Side-chain substitutions in a minibinder designed against a Haliotis glycine N-acyltransferase-like protein

The target is a glycine N-acyltransferase-like protein from Haliotis, and the sequence used may represent one domain of it. The binding site spans strands, loops and a helical edge, where aromatic side chains lie among charged ones. All structures and binding changes described here are computational predictions, and none is an experimental observation.

Target sequence: MFLIPLRPIPEGFKMTGLKPEQAAVVNSLWKYNDDKHSEIYIQDIIGKLPSCCLYDADGAMVGFALNYHYGAVGMLHVLAEHRGKGYAKVIMSHLASLCLQQCDEVFVLPDEENVASIKLHEDIGFKQVPDSKRVALVVE

Starting binder, 76 residues: MTLKQLKKLIFKRLYDFKKKEVDKYVKEKGDTSIVKKFDKLMKDIEKEIDALPVLKEKDIPALSKKVFQLVDDAEN

Predicted complex (target, then binder):
């Protein structure tokens, strides 16, 4: 059994699952939102599947990610004022670890031109699918 | 894992997710008409996933939302 190397939660910060009432803010930050329908879709994800939300020492949201119904982890967002500090890796390593407790595989589908996202996931242990720039991690 | 295997995994996750909800709906409501709609939807979804030359995050959420809406549509 191989564990995802967890990136430590910064001192004073907290990580929890998203709550259903946070679906509205998550939807507002989601690249593919399309109205109330996507908010209800996100609320269902939050209520049924693993998610991670990172909070700073003051309790303010730093960023989040979730596990889609179709198995991918994603919807990864770090608020602009918190970027460049490694928080995305903290969030994603913890979410991937949670998902591996329930599934044999965890995968992410970054766009091939998003080099930063691809490198981020490789740095925490995801490996690209051989015939594409997609990343899939297979661990038990 | 190959691209083909990942497509099958995505389909399986969507299928298993919605199958559980369809089964629960049938058990609770006694209404089996949704089973035909489920079967047709999932055949269409599998075909669409198989046809994708690559997997882009943009394309899968649209398919996933379509699957999600099935039970919601039945409940009005």

The binder approaches the site with helices 1 and 3. Helix 1 lies across target F107, Y70 and H69, with binder R13 forming a salt bridge to target E105. Helix 3 runs past target Y32, W30 and Y41. Every substitution is made in the binder, and each round is compared with the parent sequence, meaning the best design up to that point.

Round 1 combines L3→Y with E57→A and scores far below the parent sequence. In helix 1, L3 rests on target D131 and hydrogen-bonds to it through the backbone, whereas the tyrosine lies against target S132. In helix 3, E57 packs against target Y32 and L109 and hydrogen-bonds to target Y68. Alanine has neither the reach nor the polar group to do this. Either loss could contribute.

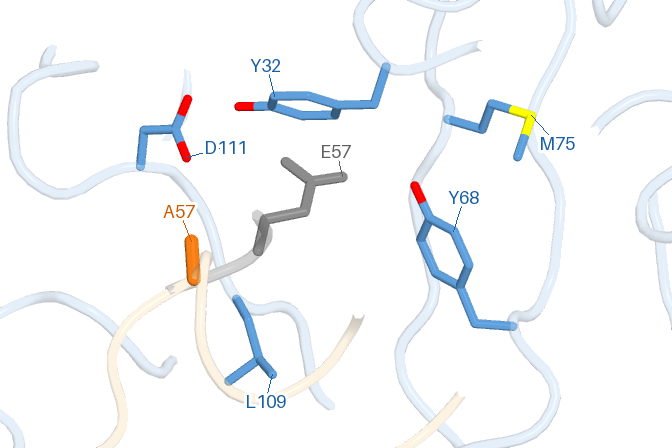
E57→A near target Y32, Y68 and L109, with the old side chain in gray, the new one in orange and target residues in blue. Here and below, any dashes link polar atoms that lie close in one sampled model; only those that persist from model to model count as bonds in the text.

Round 2 introduces R13→L and E57→L, giving a much poorer predicted binder. The variant cannot be placed reliably on the target, so its contacts are unknown. In the parent sequence, R13 of helix 1 lies along target Y70, G71 and C103 and engages both the side chain and backbone of target E105. Leucine can supply neither these polar bonds nor the hydrogen bond of E57, which may explain the result.

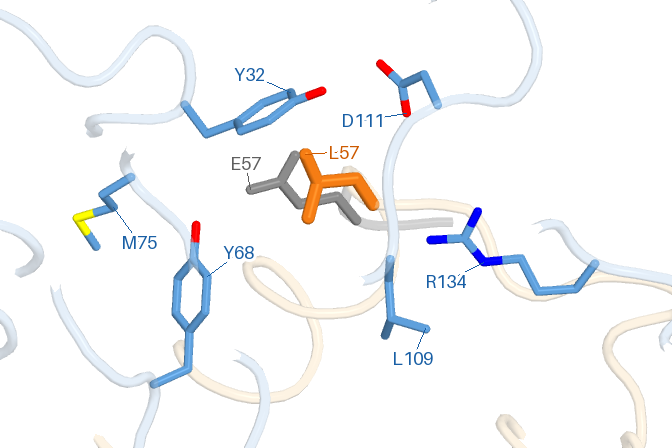
E57→L with target Y32, Y68 and L109.

With L6→F, R13→L and L55→Y in round 3, the modelled interaction gets much weaker. Again, no dependable binding geometry emerges. The original L6 sits on target F107, while loop residue L55 only grazes target L109. Both unplaced variants share R13→L, which casts suspicion on it, although it is not tested alone.

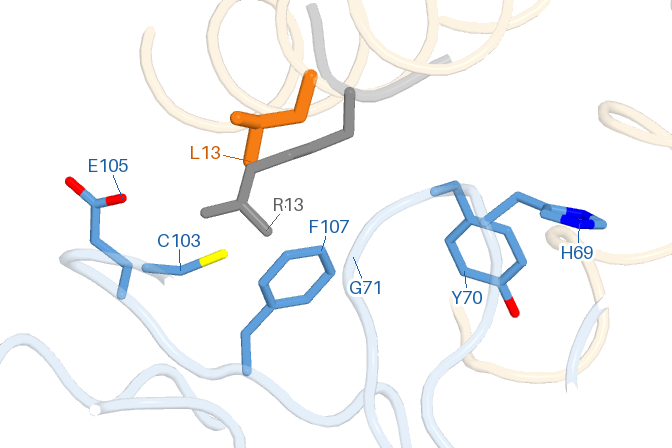
R13→L near target Y70, C103 and E105, with the variant superimposed on the earlier design's pose.

In round 4, the pair L3→I and I10→L is predicted to be deleterious. Binder residue 3 moves from target D131 to S132 and gives up its backbone hydrogen bond. In helix 1, L10 covers target Y70 and F107 just as I10 does, while binder L9 loses contact with target E105. These swaps preserve size and hydrophobicity, so side-chain shape may matter here.

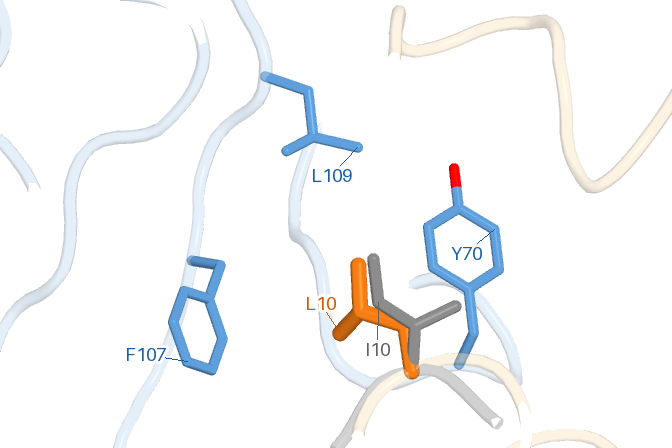
I10→L beside target Y70 and F107.

Round 5, carrying L3→M and I10→E, is expected to be a much weaker binder. The methionine spreads over target V129, D131, R134 and A136, without the backbone hydrogen bond. E10 still touches target Y70 and F107, but now places a carboxylate against two aromatic rings. The cost of removing water from that charge is a plausible explanation, though the two substitutions are not separated.

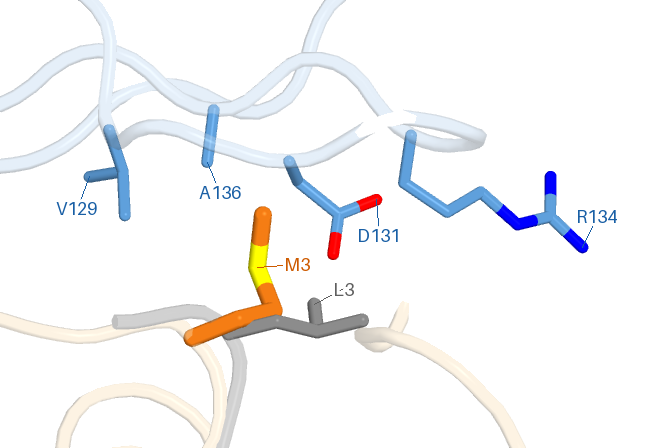
L3→M among target V129, D131, R134 and A136.

Round 6 alters the loop before helix 3 with V54→E and L55→W, and the result scores far below the parent sequence. The original residues scarcely engage the target. E54 adds a salt bridge to target K133, and W55 adds packing and a backbone hydrogen bond to target R134. However, binder S64 loses its hydrogen bond to target Y41, and binder K65 leaves target W30. The new loop contacts may come at the expense of how helix 3 is seated.

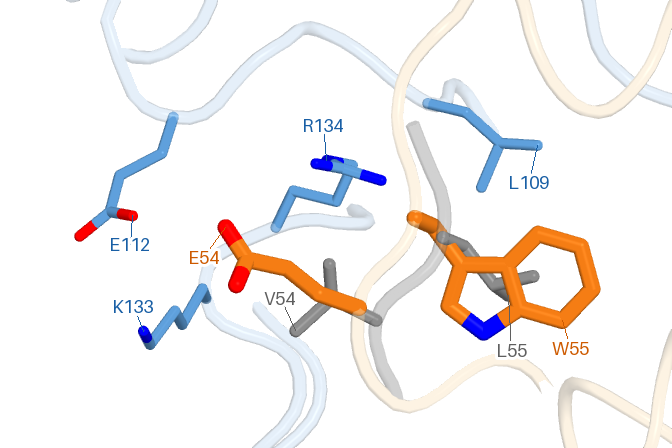
V54→E and L55→W near target K133 and R134.

The modelled interaction gets weaker in round 7, which pairs L14→W with F68→V. In helix 1, tryptophan keeps the leucine's contact with target Y70 and extends to target H69. In helix 3, F68 covers target I40, Y41 and D44, while the smaller valine makes no lasting contact. That uncovered patch is a likely cost, although the tryptophan could also be responsible.

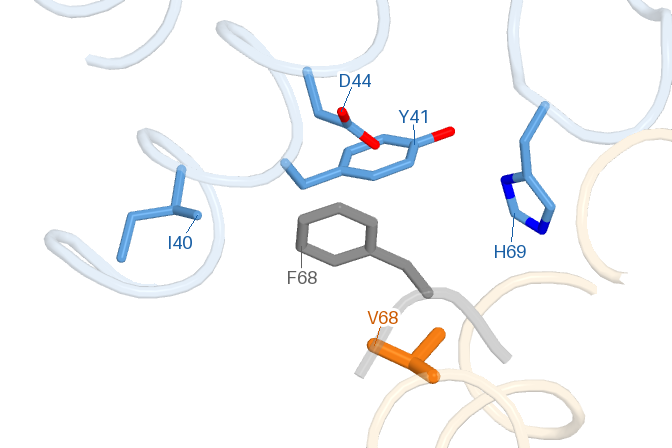
F68→V opposite target I40, Y41 and D44.

Round 8 brings together M1→K, E21→L and E57→Y, a combination predicted to be strongly deleterious. The N-terminal lysine forms a salt bridge with target E105, which methionine only brushes, and binder R13 loses its own bridge to that residue. L21 in helix 1 removes a like-charge approach to target D44, but also the salt bridge to target K48. Y57 reaches target Y68, G74 and L109 and hydrogen-bonds to the target backbone. These additions apparently do not repay the lost interactions.

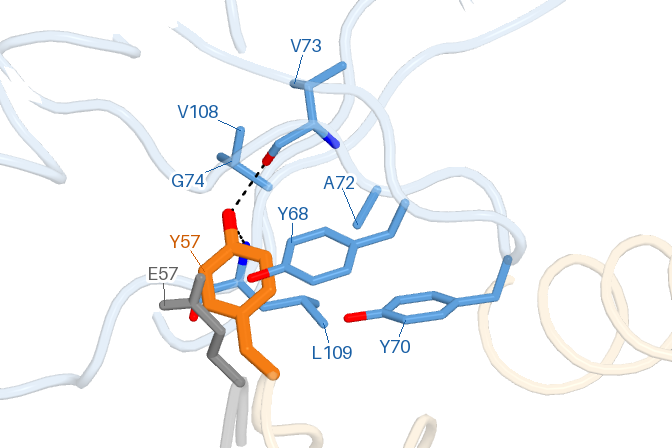
E57→Y among target Y68, V73, G74 and L109.

In round 9, F17→N with S64→M is predicted to be about neutral, and the parent sequence is retained. N17 in helix 1 touches target H69, as the phenylalanine does. M64 in helix 3 gives up the serine's hydrogen bond to target Y41 but packs against target Y41, H69 and Y70. That bond, also lost in several lower-scoring variants, therefore seems dispensable in this setting, perhaps because packing replaces it.

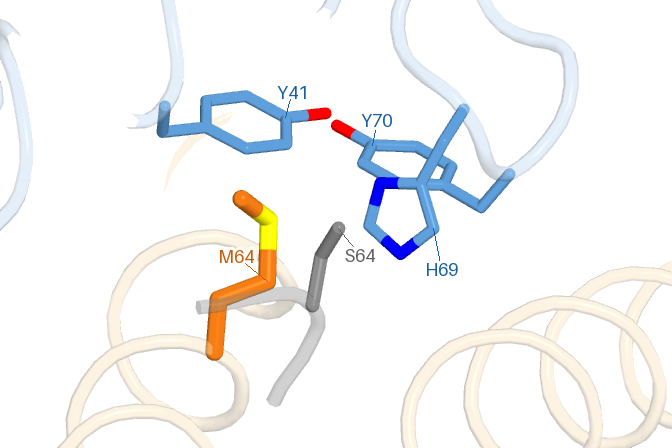
S64→M with target Y41, H69 and Y70.

Round 10 makes K56→W and K65→H, yielding a poorer predicted binder. The loop tryptophan settles on target D111, E112 and V135, where lysine has little contact. In helix 3, K65 lies along target W30, S38 and Y41, hydrogen-bonds to the backbone of target Y32 and pairs with target D34. Histidine, shorter and mostly uncharged, merely skims target H37. Losing this network probably outweighs the added loop packing.

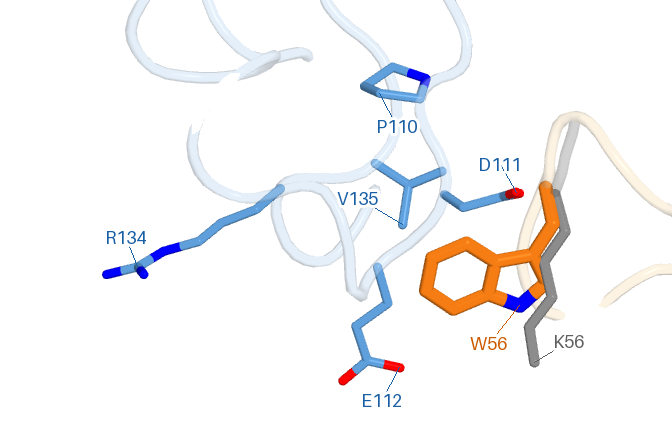
K56→W near target D111, E112 and V135.

With I60→L and D72→Y in round 11, the modelled interaction gets stronger. Both lie in helix 3. L60 keeps the isoleucine's contact with target Y70 and adds target L109. Y72 packs against target I40, which the aspartate hardly reaches. Each offers more nonpolar surface to a hydrophobic partner, a reasonable source of their joint gain. This variant becomes the parent sequence.

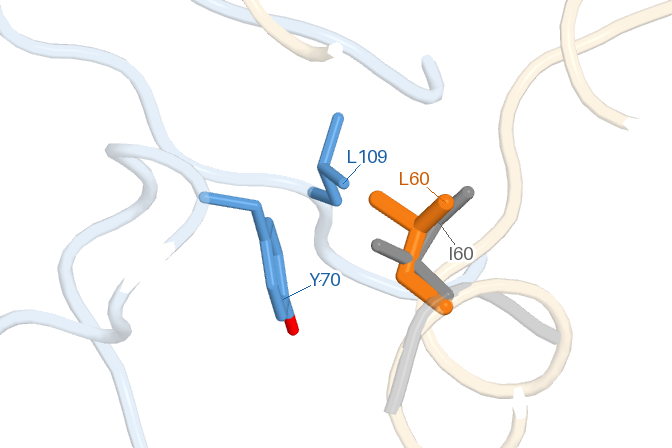
I60→L beside target Y70 and L109.

Round 12 adds V54→D, E57→Y and S64→Y and is expected to be a much weaker binder than the new parent sequence. Binder residue 54 exchanges packing on target K133 for a hydrogen bond to target S132. Y57 hydrogen-bonds to target W30 and Y68, and Y64 packs against target W30, Y41 and H69 without the serine's hydrogen bond. Meanwhile, binder P61 and K65 both lose target W30. Two added rings may crowd this face of helix 3.

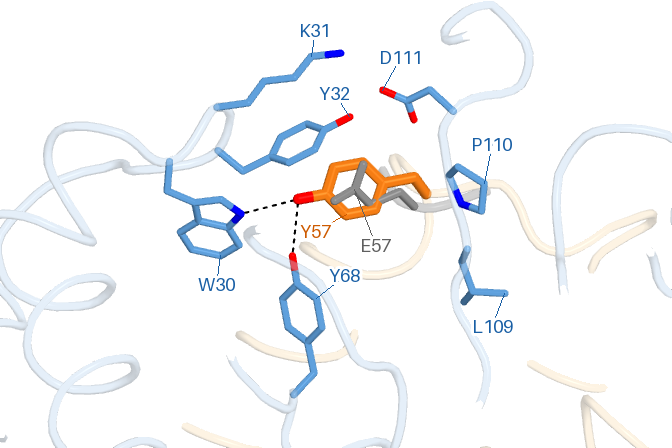
E57→Y with target W30, Y32, Y68 and L109.

Round 13, with P61→I and V71→I in helix 3, scores above the parent sequence. Proline touches only target W30, whereas I61 nestles among target W30, Y32, Y68 and Y70. A branched hydrocarbon suits this aromatic cluster, and replacing proline also restores a backbone amide to the helix. Binder residue 71 makes no persistent target contact in either form. Position 61 is thus the likelier source of the gain, though it is not isolated. Both substitutions are carried forward.

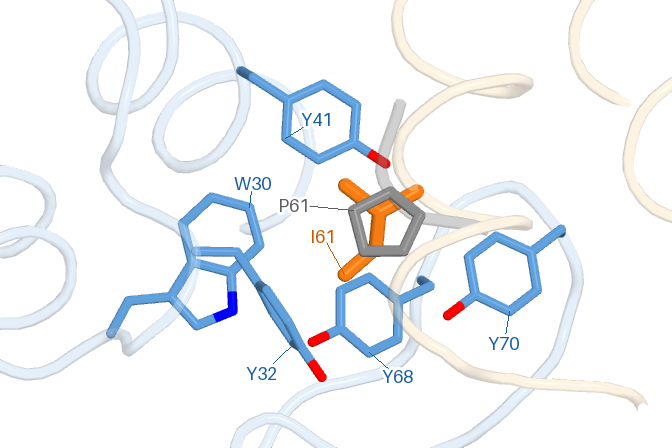
P61→I among target W30, Y32, Y68 and Y70.

In round 14, D44→E, E46→K and Q69→L together are predicted to be beneficial. Binder positions 44 and 46 lie in helix 2 and do not engage the target before or after. In helix 3, L69 replaces the glutamine's hydrogen bond to target H37 with packing on the same residue, and binder I61 shifts from target Y70 to Y41. The contacts do not clearly explain the gain. All three substitutions enter the parent sequence.

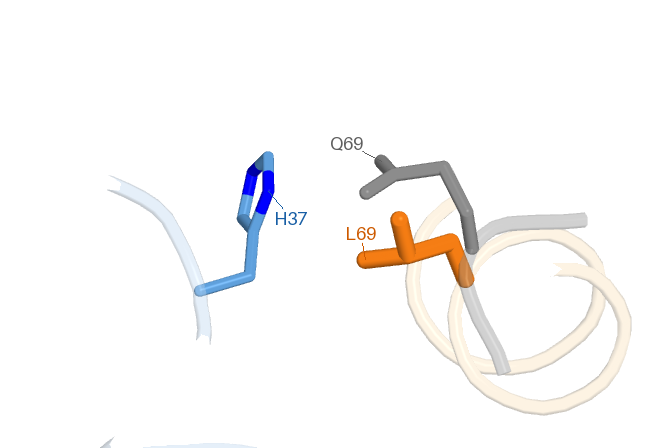
Q69→L next to target H37.

Round 15 tests F17→H and F68→Y, producing a poorer predicted binder. In the current parent sequence, F17 packs against target K48, L49 and H69, while histidine retains only a glancing contact with H69. The binder's new Y68 keeps the phenylalanine's partners, target I40, Y41 and D44. Binder K18 loses its salt bridge to target D44. Reduced packing at position 17 may contribute, but asparagine was tolerated there in round 9, so the added hydroxyl at position 68 cannot be excluded.

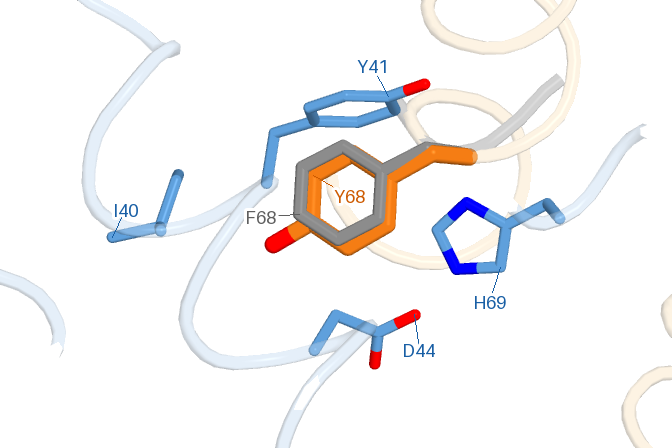
F68→Y with target I40, Y41 and D44.

Round 16 combines L3→M and F17→I and scores about level with the parent sequence, which is kept. M3 stays on target D131, adding a backbone hydrogen bond to it and packing on target S132. I17 retains target L49 and H69 but not K48. Methionine is thus tolerated at position 3 in this background, which points tentatively to I10→E as the main liability in round 5.

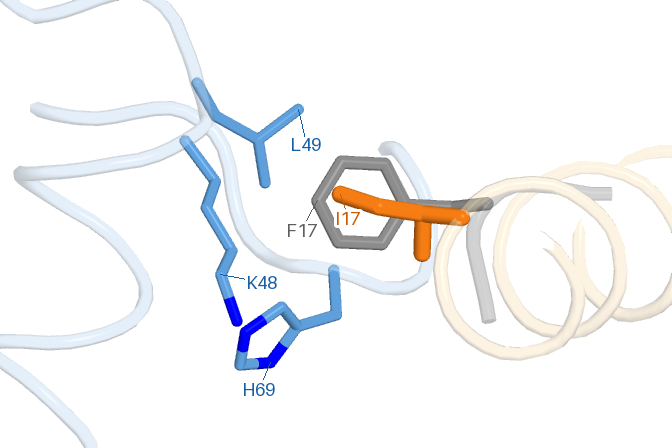
F17→I near target K48, L49 and H69.

The best design is the one from round 14, carrying D44→E, E46→K, I60→L, P61→I, Q69→L, V71→I and D72→Y. It scores far above the starting binder, and its interface is predicted with confidence.

Final sequence: MTLKQLKKLIFKRLYDFKKKEVDKYVKEKGDTSIVKKFDKLMKEIKKEIDALPVLKEKDLIALSKKVFLLIYDAEN

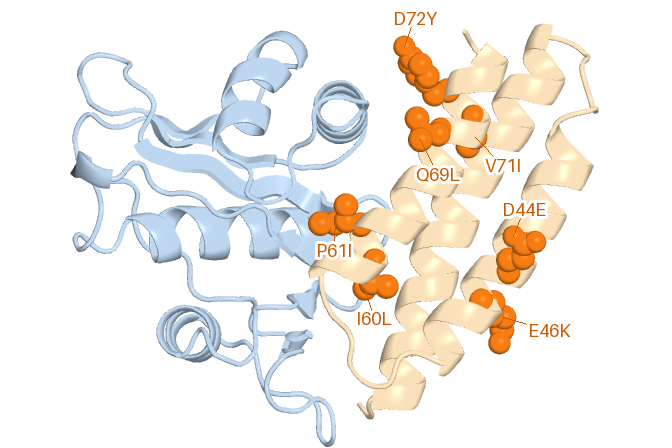
The final complex, with the target in pale blue, the binder in pale orange and side chains that differ from the start as orange spheres.

For this target, the predictions favor nonpolar packing from two helices, bordered by long charged side chains. On helix 1, they favor keeping binder L6, L9, I10 and L14 over the patch formed by target F107 and Y70, with binder R13 paired to target E105. On helix 3, they favor aliphatic residues at binder positions 60 and 61 against the target's aromatic cluster, leucine at 69 against target H37, and rings at 68 and 72 around target I40. Binder E57 and K65 are best retained for their polar bonds to target Y68 and D34, respectively. Binder positions 3, 17 and 64 accept some alternatives.

The predictions disfavor combinations that put a charge at binder position 10, remove R13, E57 or K65, shrink F68, or add bulky rings at 55 to 57 or 64. Since every round changes several residues, these preferences are inferences, and extra contacts at one position often accompany a weaker predicted interaction overall.